# Fitting a minibinder to an RNA polymerase alpha domain protein

How can a small protein hold a surface that mixes oily side chains, charges and exposed backbone? Covering nonpolar groups is usually favorable, but each buried polar group needs a partner to replace the water it loses. Here a 92-residue minibinder meets that problem on a bacterial RNA polymerase alpha subunit C-terminal domain-containing protein.

Target sequence: MLVRLNIDEKGIDLKMEHQGLQNSDLPAELSEPARRALLGAGYRHLGQLTKVRSAEIKRLHGVGPKTITQLRHALSQLGLSFADEAS

Starting binder sequence: SPSYDIYILAIKKQAKKLEKLFKKNGIPYEVVDNFPKHKGSAKKSKTFRIPQKNMKKLAKLLKKEGIKYYVYAEPDPEKGGEILIVLIMPNN

A model of the two together, with the target as the first chain:
Amino acid sequence: MLVRLNIDEKGIDLKMEHQGLQNSDLPAELSEPARRALLGAGYRHLGQLTKVRSAEIKRLHGVGPKTITQLRHALSQLGLSFADEAS
Amino acid sequence: SPSYDIYILAIKKQAKKLEKLFKKNGIPYEVVDNFPKHKGSAKKSKTFRIPQKNMKKLAKLLKKEGIKYYVYAEPDPEKGGEILIVLIMPNN
């Protein structure tokens, strides 16, 4: 999950940019159907989930209660939450 | 090239460490509620906004301190160009 990053003179690492923009930080423990559903809906980064309610994600085919629990846990570890669960 | 603001989110203990490091290393920052158009955050986190020109210094500092993070870009909803979202990984 962790990516080693290099920085160029412009302050943006070209390797990081390729990996960060194309790669995903979704939990590795997700089932393959859940991962495909999230990626197919345009959710590649956990931070994107802070804009939406958990119920919206749950409606995706392949996303069940276990997936929501896994995502909520991953979000909380980074100090994030679904939009409807902000503290 | 596009101008970026850098938004750094960290949980409370790491946020305190980061704030001290920013001051020590002359990195200007603001404490903000969240990154633009995002609502979901935990009470025990802080978000810092840093001018894009400080990205090189910031990245070197994070590497020197062994602070792991994930980074991605989003369109800036208020200005043209993009913002960088930096999510600081916990030490748990």
């Amino acid at each position: 999950m962790l990516v080693r990053l290099n920085i160029d003179e412009k302050g943006i690492d070209l390797k990081m940019e390729h990996q960060g923009l194309q790669n995903s930080d979704l939990p590795a423990e997700l089932s393959e159907p859940a991962r495909r559903a999230l990626l197919g809906a345009g959710y590649r980064h956990l931070g994107q989930l802070t804009k939406v309610r958990s119920a919206e994600i749950k409606r995706l085919h392949g996303v069940g209660p276990k997936t929501i629990t896994q995502l909520r846990h991953a979000l909380s570890q980074l100090g994030l939450s679904f939009a409807d669960e902000a503290s | 090239s596009p101008s970026y603001d850098i938004y750094i989110l960290a949980i409370k203990k790491q946020a305190k460490k980061l704030e001290k490091l920013f001051k020590k290393n002359g990195i200007p920052y603001e404490v903000v509620d969240n990154f633009p158009k995002h609502k979901g955050s935990a009470k025990k986190s802080k978000t810092f906004r840093i001018p894009q020109k400080n990205m090189k210094k910031l990245a070197k500092l994070l590497k020197k301190e062994g602070i792991k993070y994930y980074v991605y870009a989003e369109p800036d909803p208020e200005k043209g160009g993009e913002i960088l979202i930096v999510l600081i990984m916990p030490n748990n």

Every structure here is predicted, and every binding outcome is inferred from those predictions rather than measured. All mutations are in the binder, and each variant is built on and compared with the best design so far.

## Lys39Pro + Ser45Val + Tyr70His

Q: Lys39 shares a backbone hydrogen bond with target Thr50 and contacts target Ala83. Ser45 hydrogen-bonds to the backbone of target Gly79, and Tyr70 rests against target Asp25. What is the verdict on these mutations?

A: Favorable: predicted binding is stronger, and all three carry forward. Val45 and His70 keep their neighbors, Pro39 makes only light contact, and several hydrogen bonds disappear. The binder shifts, bringing its Met55 against target Ile7. Better seating may outweigh the lost bonds, but no single mutation can take the credit.

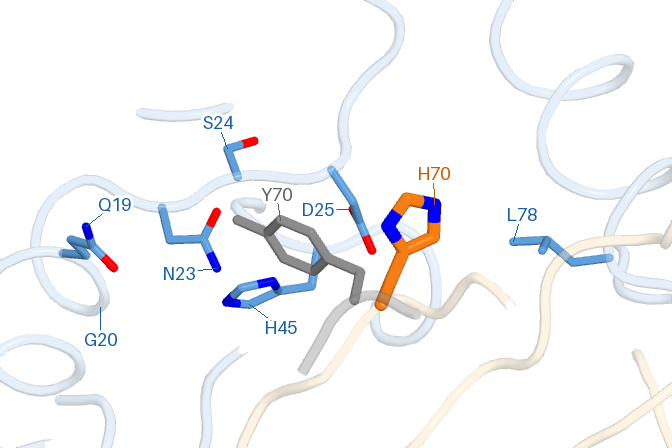
Tyr70His near target Asp25 and His45, with the old side chain gray, the new one orange and target residues blue. In every panel, a dashed line is a polar contact in that particular model; the description keeps to bonds found in a majority of the models.

## Lys63Gln + Glu74Leu + Glu82Asp

Q: Glu74 forms a salt bridge with target Lys51, while Lys63 and Glu82 have no lasting target contact. Does this variant improve complementarity?

A: No, predicted binding worsens greatly, and no reliable placement emerges. Leucine cannot pair with a positive charge, so the lost salt bridge is the likeliest cause.

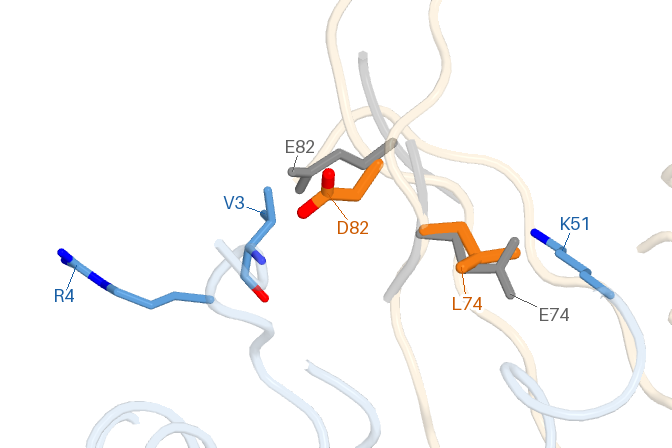
Glu74Leu and Glu82Asp overlaid on the earlier pose, with target Val3, Arg4 and Lys51.

## Tyr4Phe + Ser41Leu

Q: Tyr4 has no consistent target contact, and loop residue Ser41 grazes target Gly79 and Leu80. What does this pair do to binding?

A: It severely impairs predicted binding, leaving the binder's position uncertain. Both mutations remove a hydroxyl group, but the sparse original contacts do not explain the loss.

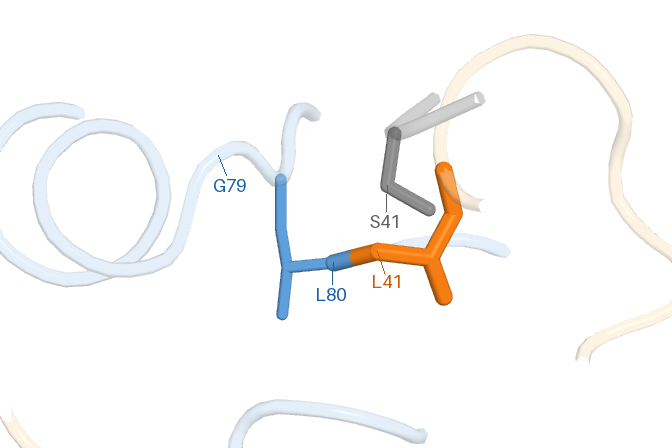
Ser41Leu beside target Gly79 and Leu80.

## Pro39Trp + Met89Phe

Q: Pro39 lightly contacts target Thr50, Ala83 and Ala86, and Met89 brushes target Leu78. With aromatic rings at both loop positions, does the variant bind more tightly?

A: No, modelled binding is far weaker, with no dependable pose. The larger rings may crowd the interface, or the loop may miss proline's rigidity.

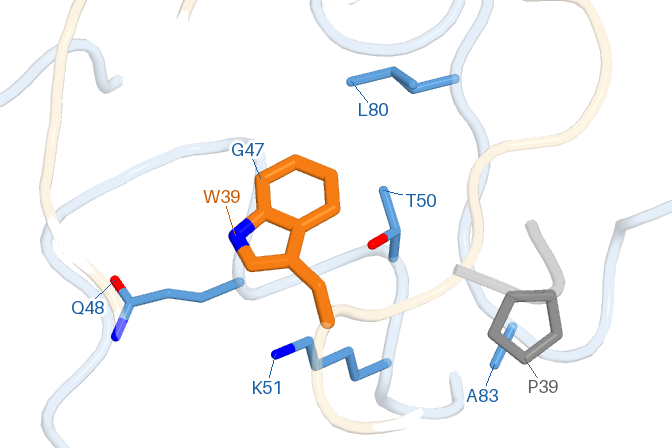
Pro39Trp overlaid on the earlier pose, with target Thr50, Lys51 and Ala83.

## Thr47Ile + Val71Ala

Q: Thr47, in the second strand, makes no regular target contact, while Val71, in the third, leans on target Ile7. Do these mutations weaken or strengthen the grip?

A: They strengthen the predicted grip, and both are kept. Ile47 still has no partner, and Ala71 skims target Leu14 and Asn23. The pose shifts so that binder Ala59 meets target Ile12 and binder Leu84 meets target Leu14. The smaller alanine may permit this seating, or isoleucine may stabilize the sheet.

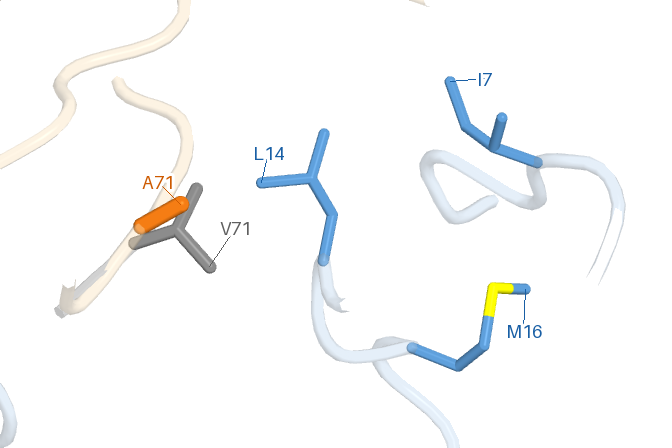
Val71Ala with target Ile7, Leu14 and Met16.

## Ser41Lys + Leu84Glu

Q: Ser41 now sits against target Thr50, and fourth-strand Leu84 against target Leu5 and Leu14. Would ordering this variant give a better binder?

A: No, a far worse one is predicted, with no convincing placement. Putting glutamate against two leucines probably strips water from a charge without compensation, though Lys41 may also contribute.

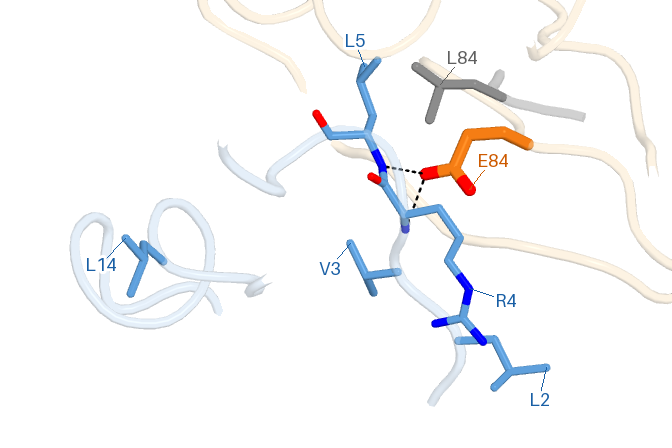
Leu84Glu with target Leu5 and Leu14.

## Ala59Trp + His70Met + Pro90Val

Q: Helical Ala59 contacts target Ile12, and Pro90 contacts target Gln77. His70 nestles among target Asn23, Ser24, Asp25 and His45, hydrogen-bonding to the last. What is the binding verdict?

A: Unfavorable: computed binding is much weaker. Met70 retains only target Asp25, Trp59 and Val90 make faint contacts, and the shifted binder loses the hydrogen bond from its His38 to target Thr50. Methionine's inability to replace histidine's polar ring plausibly explains part of the loss.

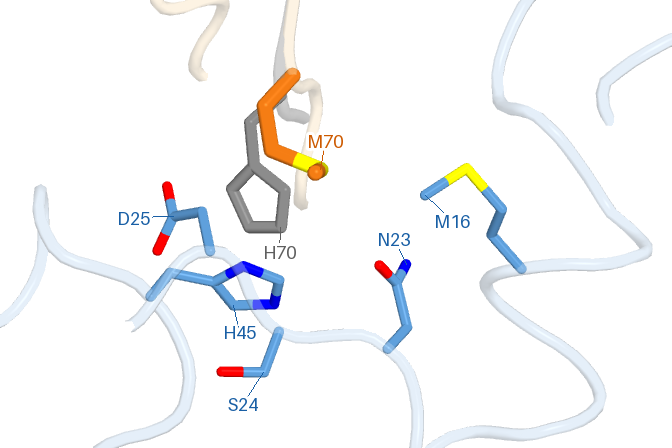
His70Met with target Asn23, Ser24, Asp25 and His45.

## Glu74Arg + Pro90Ile

Q: Glu74 now lies just within reach of target Gln48 and Lys51, and Pro90 rests on target Gln77. Does this pair improve complementarity?

A: No, predicted binding worsens sharply, and the complex has no well-defined arrangement. Arginine probably repels target Lys51, although the proline replacement is not separated from the charge reversal.

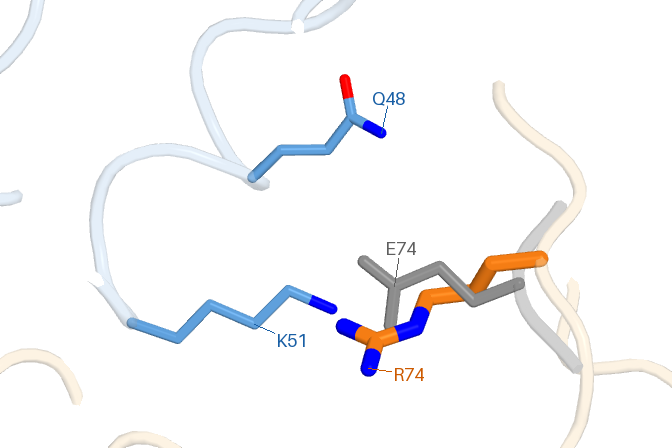
Glu74Arg overlaid on the earlier pose, with target Gln48 and Lys51.

## Tyr69Pro + His70Tyr + Tyr72Ile

Q: Along the third strand, Tyr69 contacts target Leu14, His70 hydrogen-bonds to target His45, and Tyr72 covers target His45 and Gly47. What does changing all three do?

A: It greatly impairs modelled binding, and no trustworthy pose remains. Proline lacks a backbone NH and may disrupt the strand, while the other mutations replace both rings that meet target His45.

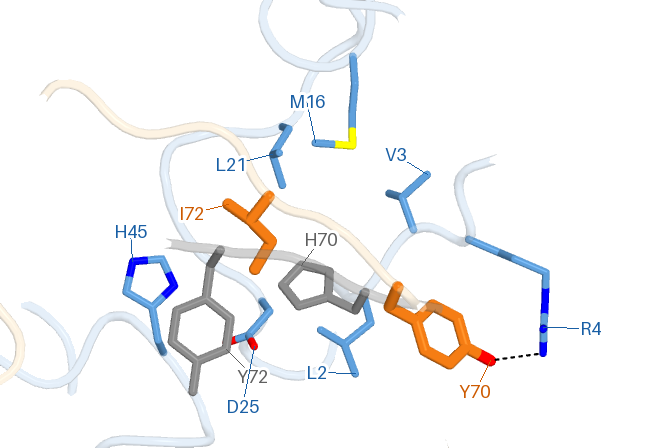
His70Tyr and Tyr72Ile with target Asp25 and His45.

## Lys43Thr + His70Gln

Q: Loop residue Lys43 hydrogen-bonds to the backbone of target Ser87, and His70 occupies the polar patch around target Asp25 and His45. Does this variant bind more tightly?

A: No, binding is expected to be far weaker, with the placement unresolved. Threonine may be too short to reach the target's tail, and glutamine, though polar, may fit less well than a flat ring.

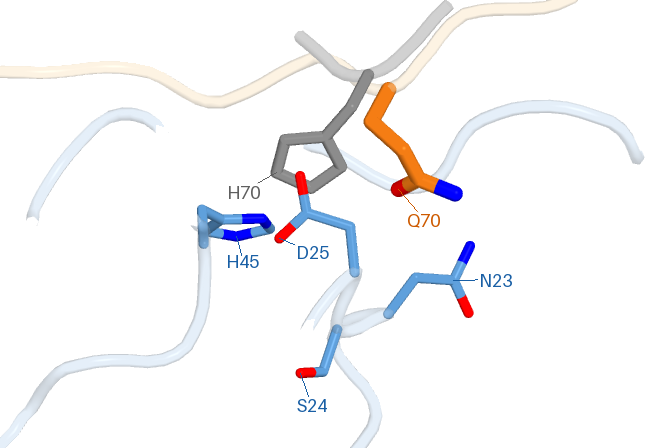
His70Gln with target Asn23, Ser24, Asp25 and His45.

## Tyr72Asn + Leu87Phe + Pro90Leu

Q: Tyr72 lies against target His45 and Gly47, Leu87 against target Leu80, and Pro90 against target Gln77. Do these mutations weaken or strengthen the grip?

A: They weaken the predicted grip drastically, leaving no credible pose. Asparagine offers much less surface than tyrosine, and phenylalanine may overfill a leucine-to-leucine contact.

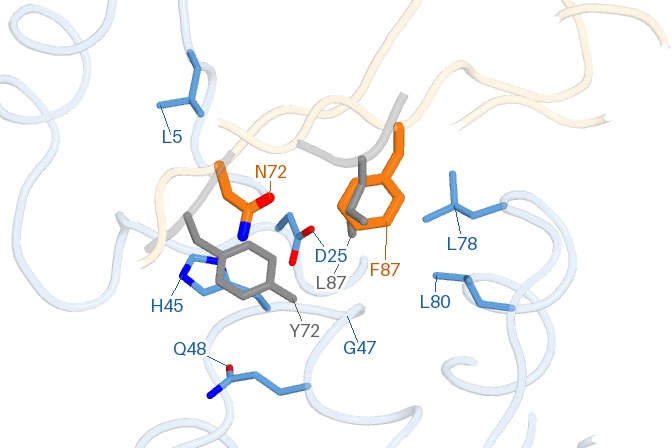
Tyr72Asn and Leu87Phe with target His45, Gly47 and Leu80.

## Ala42Ser + Tyr72Ile

Q: Ala42 grazes target Gly79, while Tyr72 covers target His45 and Gly47. Would ordering this pair give a better binder?

A: No, the prediction is a much worse binder with no settled position. Because the change at 42 is small, suspicion falls on branched isoleucine as a poor substitute for a broad ring.

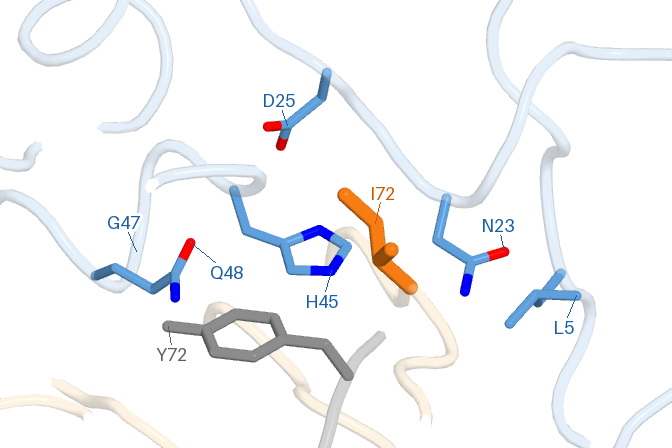
Tyr72Ile with target His45, Gly47 and Gln48.

## Lys37Phe + Ser41Leu

Q: Lys37 brushes target Lys51, and Ser41 contacts target Thr50. What is the verdict on making both loop residues hydrophobic?

A: Indifferent: predicted binding shows no real change, and neither mutation is kept. Both new side chains make only glancing contacts, and the shifted binder loses its His70 contact with target Asn23 and its Leu84 contact with target Leu14. Since Leu41 is tolerated here, the earlier loss may reflect Tyr4Phe or the different parent design.

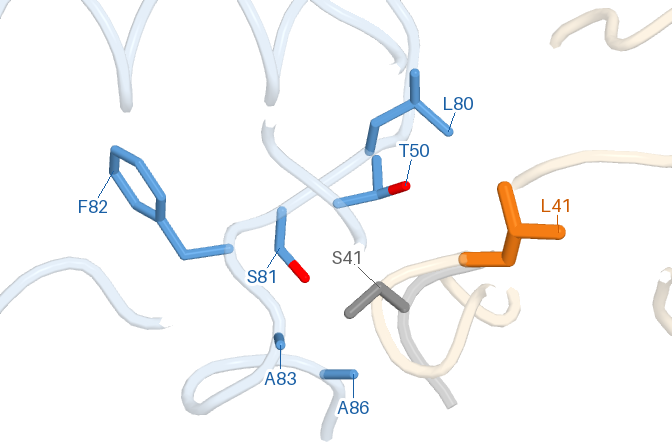
Ser41Leu with target Thr50 and Leu80.

## Lys44Ser + Pro90Leu

Q: In the binder's loops, Lys44 meets target Gly79 and Pro90 meets target Gln77. Does this pair improve complementarity?

A: No, predicted binding worsens. Both replacements keep those partners, but the pose moves. Binder Gly40 gains a backbone hydrogen bond to target Ser81, while binder His38 loses its bond to target Thr50 and binder Leu84 leaves target Leu14. The cost may therefore be indirect, through altered loop shape.

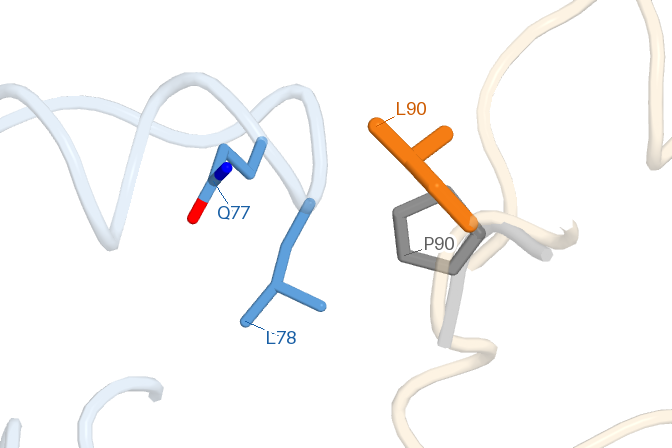
Pro90Leu with target Gln77 and Leu78.

## Tyr69Phe + His70Tyr + Tyr72Ile

Q: Tyr69 rests on target Leu14, and His70 and Tyr72 both contact target His45. What does this combination do to binding?

A: It strongly impairs predicted binding, with no reliable complex. Phenylalanine suits a strand, so proline is not needed to explain the earlier loss. The shared mutations at 70 and 72 are the likelier cause.

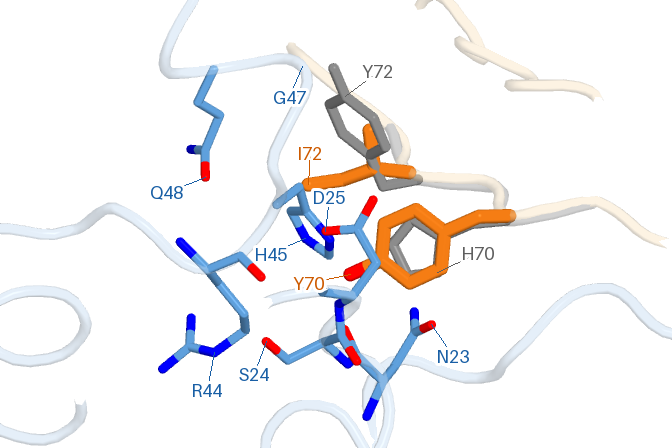
His70Tyr and Tyr72Ile overlaid on the earlier pose, with target Asp25, His45 and Gly47.

## Ile11Thr + Tyr29Phe

Q: First-strand Ile11 skims target Gln77, Leu78 and Gly79, while Tyr29 has no persistent target contact. Does this variant bind more tightly?

A: No, computed binding is essentially unchanged, so the best design so far stands. Thr11 settles against target Leu78, and binder Gly40 bonds to the backbone of target Ser81. These gains may be offset as binder His38 loses its bond to target Thr50 and binder Ala59 leaves target Ile12.

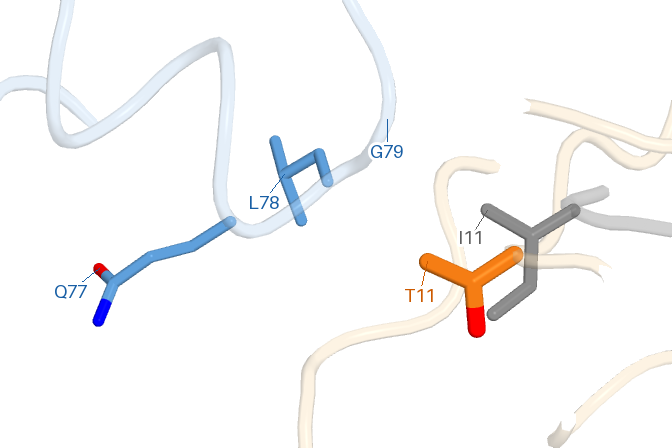
Ile11Thr with target Gln77, Leu78 and Gly79.

## Ile6Val + Met89Lys

Q: First-strand Ile6 makes no sustained target contact, and Met89 lightly touches target Leu78. Do these mutations weaken or strengthen the grip?

A: They strengthen the predicted grip, and both are kept. Val6 gains no partner, Lys89 only brushes target Leu78, and a shift separates binder Ala59 from target Ile12. These contacts do not explain the gain.

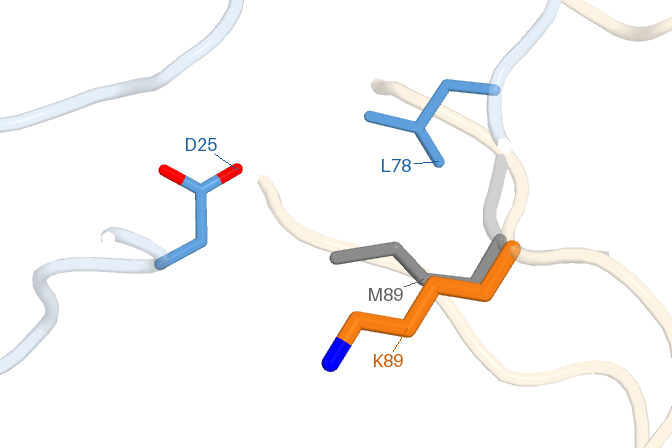
Met89Lys with target Asp25 and Leu78.

## The resulting design

The overall best design carries Ile6Val + Lys39Pro + Ser45Val + Thr47Ile + Tyr70His + Val71Ala + Met89Lys. It is predicted to bind far better than the starting binder, and its interface is modelled with confidence.

Final sequence: SPSYDVYILAIKKQAKKLEKLFKKNGIPYEVVDNFPKHPGSAKKVKIFRIPQKNMKKLAKLLKKEGIKYHAYAEPDPEKGGEILIVLIKPNN

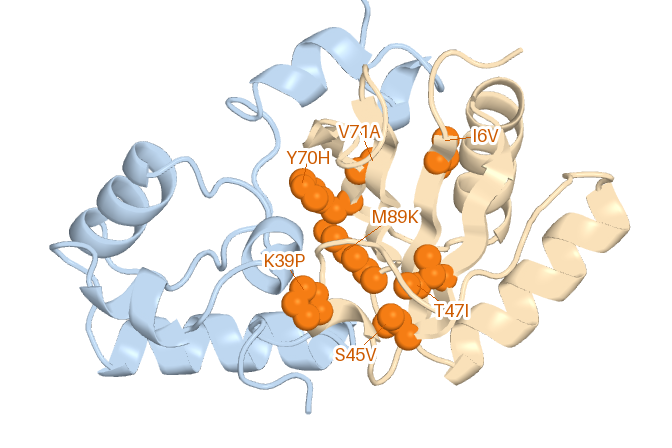
The final complex, with the target pale blue, the binder pale orange and side chains that differ from the start as orange spheres.

## What this target wants

The predictions favor a third strand presenting histidine at 70, tyrosine at 72 and glutamate at 74. His70 contacts target Ser24 and Asp25 and hydrogen-bonds to target His45. Tyr72 covers target His45 and Gly47 and bonds to the backbone of target Gln48, while Glu74 pairs with target Lys51.

They also favor nonpolar contacts on two target leucines: binder Val45 and Leu87 against Leu80, and binder Tyr4 and Leu84 against Leu14. A binder loop completes the interface, with Gly40 making backbone hydrogen bonds to target Thr50 and Ser81, and the long Lys43 reaching the backbone of target Ala86.

Because every variant combines mutations, preferences at single positions remain inferences. With that limit, the predictions argue against replacing the binder's rings at 70 and 72, removing the negative charge at 74, putting a charge at 84 or replacing the proline at 90.